Client: My target is an SCP2 domain-containing protein from Actinomycetes, possibly just one domain of it: MTERFEAGSEQWMSALREVVEETLKGVDVTGVQVAFYEEYLNPPAHLLAHGETTLTWHVEIGEKAVAIGPGRVADPTFWIEADYEGVLRLVRALSTDPALPEIVRDLETKGRLRSFGDRSKLPPRIAAALVTMHDEIAKRTK

My starting nanobody is: QVQLVESGGGLVQAGGSLRLSCAASGSVSSINFMGWYRQAPGKQRELVAAINSGGSIYYADSVKGRFTLSRDNAKNTVYLQMNSLKPEDTAVYYCNVNGGYAYWGQGTQVTVSS

The predicted pose of the binder on its target:
Amino acid sequence: MTERFEAGSEQWMSALREVVEETLKGVDVTGVQVAFYEEYLNPPAHLLAHGETTLTWHVEIGEKAVAIGPGRVADPTFWIEADYEGVLRLVRALSTDPALPEIVRDLETKGRLRSFGDRSKLPPRIAAALVTMHDEIAKRTK
Amino acid sequence: QVQLVESGGGLVQAGGSLRLSCAASGSVSSINFMGWYRQAPGKQRELVAAINSGGSIYYADSVKGRFTLSRDNAKNTVYLQMNSLKPEDTAVYYCNVNGGYAYWGQGTQVTVSS
């Protein structure tokens, strides 16, 4: 997959769904109950659904099903709020990018990235899958 | 800022052992995941073993029974004891920590000769 899409576009969301589904095919989800969302503030107007002011998407990973969709999820394991322009720096970066820690620190100190919830109990195989998903979607992001 | 110091790689004959170490320092209060990945030439980086803050450990099927991951919480350090090494274990081994964002070590070469 070499084609790249604007973060938050319908095509990008379709790419994200494919990435999530493909990454989890080889992962044992027995007993897993993980949900998270990312909420992007101040996105370009053309990315907003009617009546919405943020660009928000969620992932739910469970033993019976994986779901990806728009909006927040109830009882998330963790979530982030970020300025759209600022978060693009993260979404485009591979997890191996040496600039990544500096980008994160800069965004956090300026209040452009905030993280919530508790990742400490994520099964290691799920935590690793999230890194893989990040890298795969980064390759498909303009 | 998180800093990772890896050590313990090298050249070893098949059947031998190596012990890898990864110490994390800096702003480490929120580390949720520590572990080891490896990347062989021409292959994608793969997860080998990892531990979360709750103590749950994962091993890849290819290393179960041969590799042992342990952690010293006081030092924010993980150790990978690699026994019964095979030529297929030849790779660059990378330490990874994830406190919400991934941090990677520089990598240490492990070469297993037949």

Where do they meet?

Consultant: Numbering runs sequentially along each chain, without an antibody scheme. CDR1 and CDR2 cover the target's R119 to P123 loop and the helix starting at P124. CDR3 reaches the target's helical P101 and V104, while framework W104 hydrogen-bonds to target S95. All structures and binding outcomes here are computer predictions, not measurements.

Client: Y58→H + G100→N: good idea or bad idea for binding?

Consultant: Good idea; predicted affinity rises. In CDR2, histidine keeps tyrosine's contacts with target P124 and R125. In CDR3, glycine only grazes target R119, whereas asparagine rests against target S115. Binder Q1 also picks up target R105. Either swap could be responsible, and both enter the parent sequence.

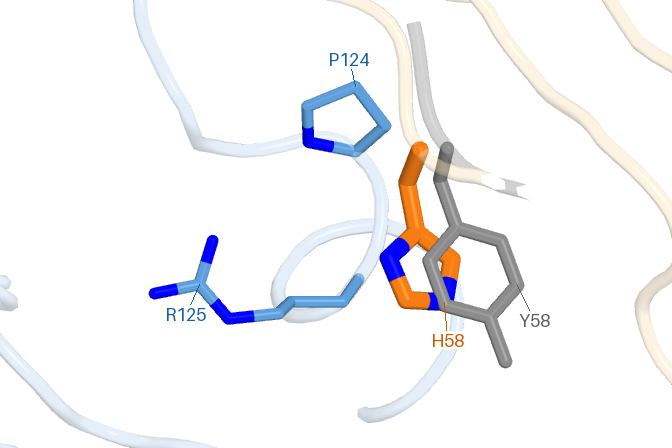
Y58→H beside target P124 and R125, with the old side chain gray, the new one orange and target residues blue. Dashes in these pictures mark polar contacts in a single prediction; some don't hold up in repeat predictions, and the text doesn't count them.

Client: Assess whether N52→D + G54→S damages binding.

Consultant: It does; predicted binding suffers badly. In the parent's CDR2, N52 hydrogen-bonds to the target's L122 backbone and touches its P124, while G54 skims its S120 and K121. The design has no reliable placement. Aspartate's side chain cannot donate a hydrogen bond, and serine may crowd the loop, but their effects aren't separated.

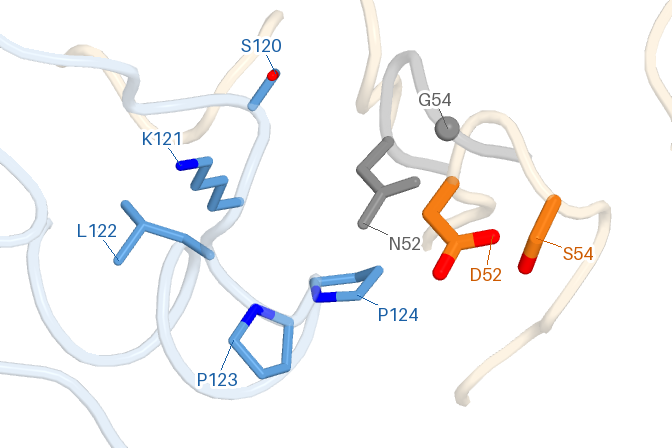
N52→D + G54→S beside target S120 through P124.

Client: Would Y101→L be considered affinity-maturing?

Consultant: No, it sharply erodes predicted affinity. This CDR3 tyrosine lies against target V104, and with leucine no dependable complex emerges. This parent may rely on the ring's reach or shape.

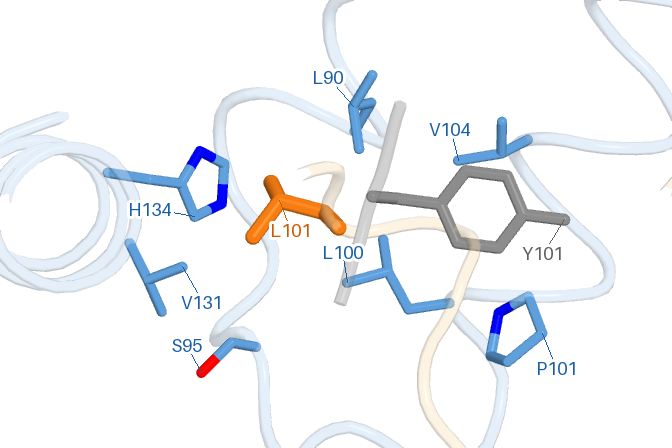
Y101→L with target L100, P101, V104 and V131.

Client: Is N52→L a good idea or a bad one?

Consultant: A bad one; modelled binding drops steeply, and the docking becomes uncertain. Leucine is close to asparagine in size but lacks its amide, suggesting that the hydrogen bond to target L122 matters.

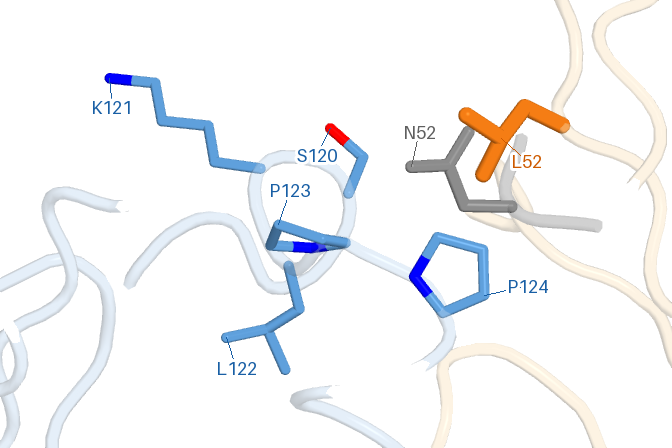
N52→L near target L122, P123 and P124.

Client: Does N32→Q damage binding?

Consultant: It does, heavily, in the prediction. At this CDR1 position, glutamine keeps asparagine's contacts with target R119 and S120 and adds a hydrogen bond to that arginine's backbone. The contacts don't explain the loss, and an extra hydrogen bond is no guarantee of improvement.

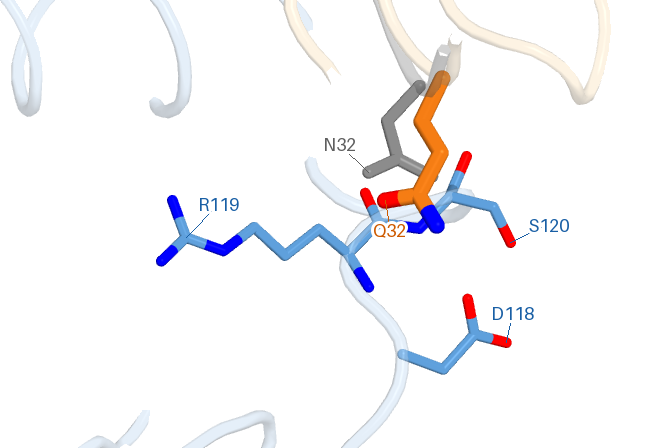
N32→Q beside target D118, R119 and S120.

Client: Would N32→P + N52→W mature affinity?

Consultant: No, expected affinity falls far. The parent's asparagines meet target R119, S120, L122 and P124, but their replacements can't be placed with confidence. Proline may distort CDR1, or tryptophan may be too bulky against the target loop.

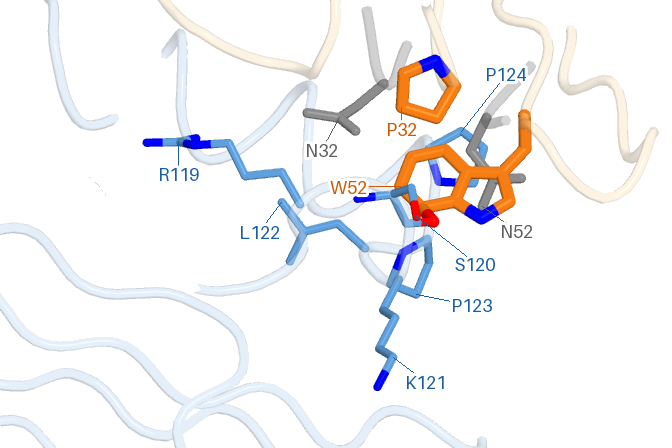
N32→P + N52→W along target R119 through P124.

Client: Y101→R: good or bad for binding?

Consultant: Bad; predicted binding plunges, with no trustworthy arrangement to inspect. Tyrosine's partner, target V104, is nonpolar, so a flexible, charged side chain plausibly suits it poorly.

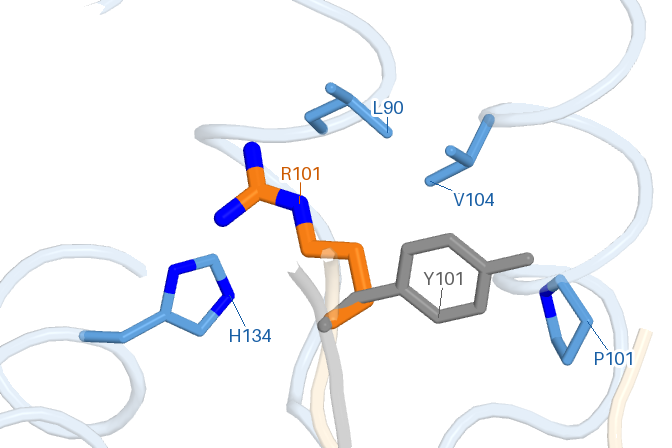
Y101→R with target L90, P101, V104 and H134.

Client: Assess whether N52→Y + Y101→W harms binding.

Consultant: It does; computed binding suffers greatly. The design gives up the amide that bonds to target L122 and enlarges the ring facing target V104. Its position on the target is unresolved, and tryptophan can't be judged apart from the other swap.

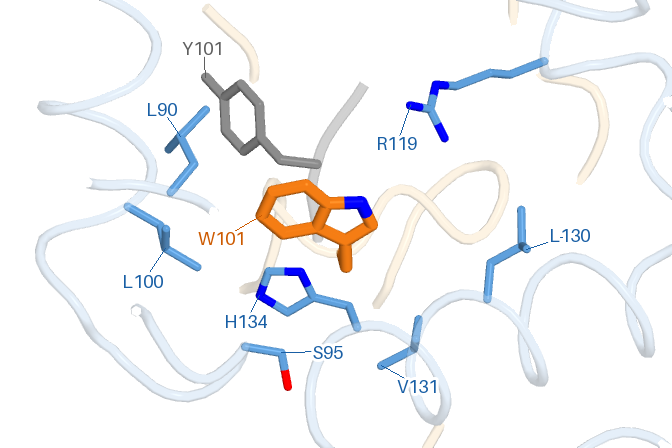
Y101→W with target L90, L100, L130, V131 and H134.

Client: Would A50→K + S53→G count as affinity-maturing?

Consultant: No, predicted affinity erodes severely. In the parent's CDR2, A50 just brushes target P124, and S53 hydrogen-bonds to the target's S120 backbone. Lysine may not fit, and glycine removes the hydroxyl, though there is no convincing complex to confirm either explanation.

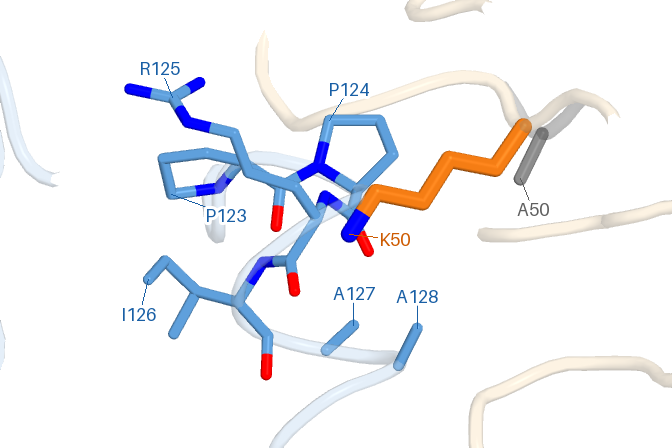
A50→K laid onto the parent's pose, beside target P123 through A128.

Client: N32→F + N52→L: good idea or bad?

Consultant: Bad idea; modelled binding drops sharply, and the contacts along the target loop give way to an uncertain fit. N52→L does comparable harm alone, so this says little about phenylalanine at binder position 32.

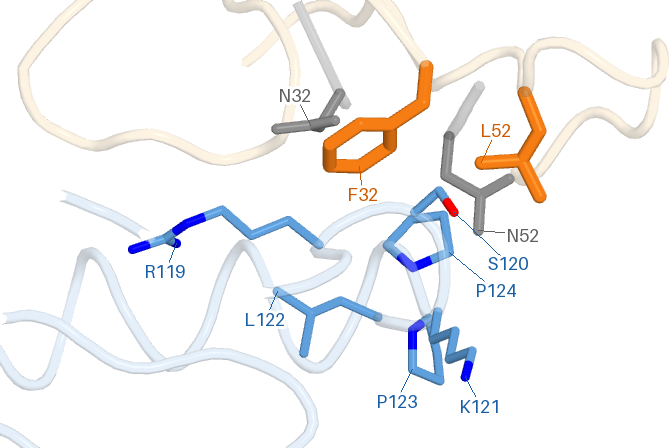
N32→F + N52→L along target R119 through P124.

Client: Does N52→G + N100→P hurt binding?

Consultant: It does; predicted binding is far weaker, with no settled placement. Glycine removes the side chain that bonds to target L122. Proline replaces the asparagine touching target S115 and may bend CDR3 unfavorably, though its share is unknown.

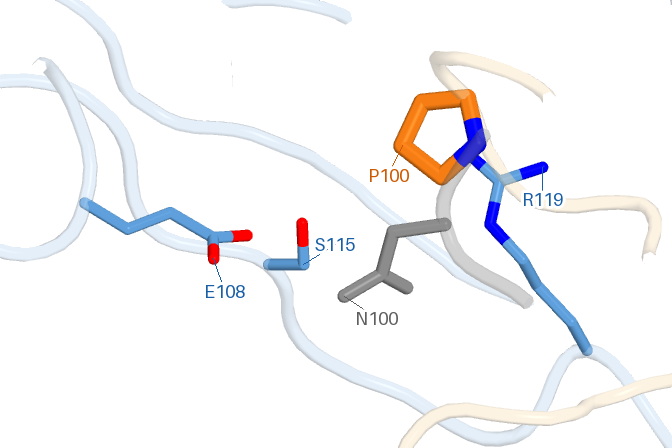
N100→P with target E108, S115 and R119.

Client: Would V28→T + N32→Y be affinity-maturing?

Consultant: Yes, it is predicted to mature affinity. In CDR1, neither residue at 28 makes steady target contact. Y32 leans on target R119, where asparagine touches S120 too. Binder N100 trades target S115 for a hydrogen bond to target E108, and binder Y101 gains target L100. Aromatic rings often lie favorably against arginine, which may help, but tyrosine isn't tested alone. Both swaps join the parent sequence.

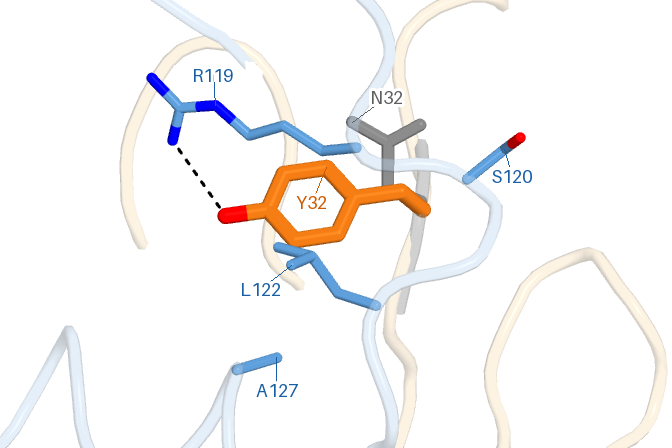
N32→Y with target R119, S120, L122 and A127.

Client: Y32→N + H58→Y: good idea or bad idea?

Consultant: Bad idea; expected binding drops. Binder N32 regains target S120, and Y58 meets target P124 and R125 as histidine does. CDR3's contacts shift toward target L113 and S115, losing target L100 and the hydrogen bond to target E108. That suggests Y32, H58 or both are useful.

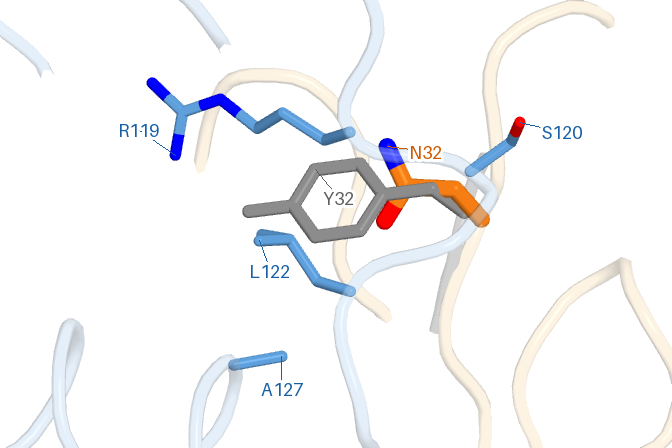
Y32→N with target R119, S120, L122 and A127.

Client: Assess whether G99→L damages binding.

Consultant: It doesn't; predicted binding improves. Glycine in CDR3 hardly reaches target R119, whereas L99 hydrogen-bonds to it, although binder Y101 loses target L100. The bond uses leucine's backbone, so the side chain may help indirectly by restricting a flexible loop. L99 enters the parent sequence.

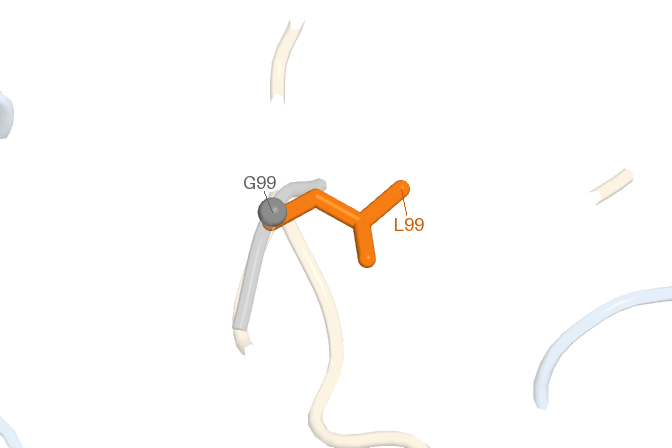
G99→L, with no target residue close enough to be drawn.

Client: On this parent, would Y101→L mature affinity?

Consultant: No, computed affinity stays about flat. Leucine keeps tyrosine's contacts with target P101 and V104 and adds target L100, while binder L99 loses its bond to target R119. The same swap is very costly on the earlier parent, so T28, Y32 and L99, singly or together, appear to make the ring less necessary. The parent keeps Y101.

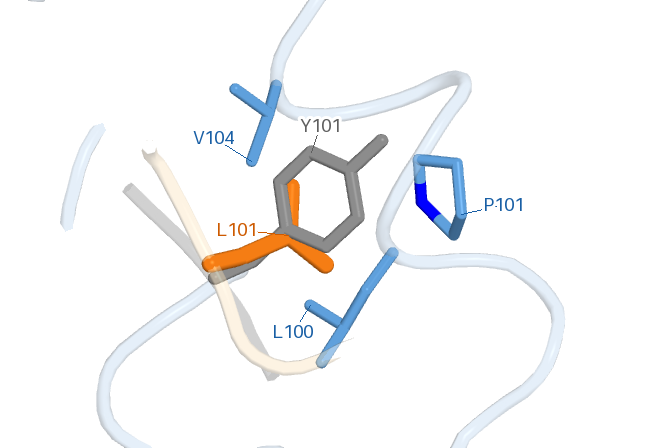
Y101→L beside target L100, P101 and V104.

Client: H58→E: good or bad for binding?

Consultant: Bad; predicted binding falls steeply. Glutamate still touches target P124 and R125, but shows no salt bridge to that arginine. Elsewhere, binder Y37 gains a hydrogen bond to the target's A128 backbone, while binder W104 loses one to target S95 and binder A102 leaves target V131. These and other shifts suggest the whole nanobody sits less favorably.

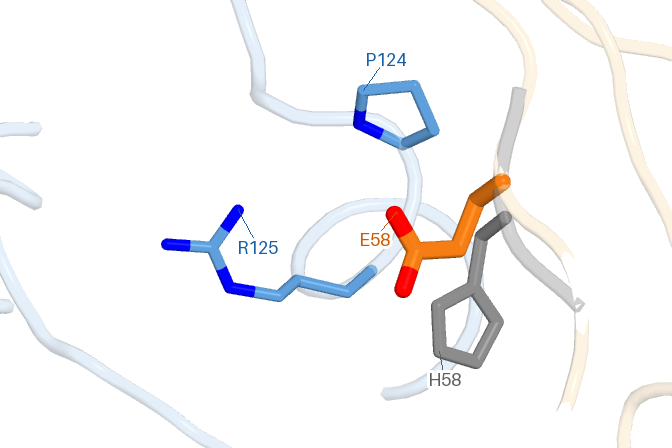
H58→E beside target P124 and R125.

Client: Does N52→R + L99→W damage binding?

Consultant: It does; modelled binding suffers severely, and no credible complex remains. Both parent residues make hydrogen bonds, N52 to target L122 and L99 to target R119. Either bulky replacement might disrupt them, though every design replacing N52 fares similarly.

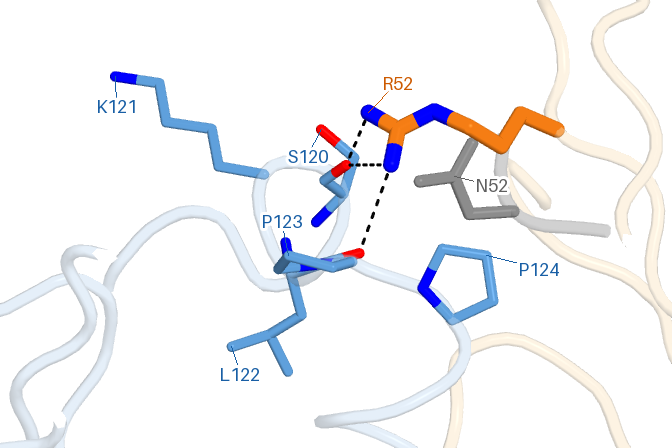
N52→R beside target S120 through P124.

Client: Which design comes out best overall?

Consultant: The one carrying V28→T + N32→Y + Y58→H + G99→L + G100→N. Its predicted binding is far better than the start's, with a confidently modelled interface: QVQLVESGGGLVQAGGSLRLSCAASGSTSSIYFMGWYRQAPGKQRELVAAINSGGSIHYADSVKGRFTLSRDNAKNTVYLQMNSLKPEDTAVYYCNVNLNYAYWGQGTQVTVSS

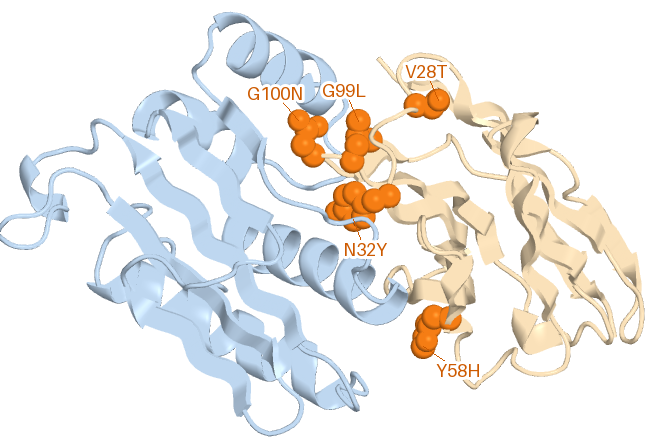
The whole final complex, with the target pale blue, the binder pale orange and side chains differing from the start as orange spheres.

Client: What does this target want from a binder?

Consultant: Along the target loop, the predictions favor N52's small amide bonding to the target's L122 backbone, and leucine over glycine at binder position 99, its backbone bonding to target R119. They also favor binder Y32 against target R119, H58 against target P124 and R125, and polar N100 reaching target E108, although each of those arrives in a paired swap.

Binder position 101 appears to want a largely nonpolar side chain against target P101 and V104, with tyrosine dependable and leucine tolerated only in the later parent. Binder F33, on the target's P124 helix, and W104, at target S95 and T96, also carry contacts but are never varied.

The predictions argue against replacing binder N52, and against glutamine at 32, glutamate at 58 or arginine at 101. A50→K + S53→G is also best avoided as a pair.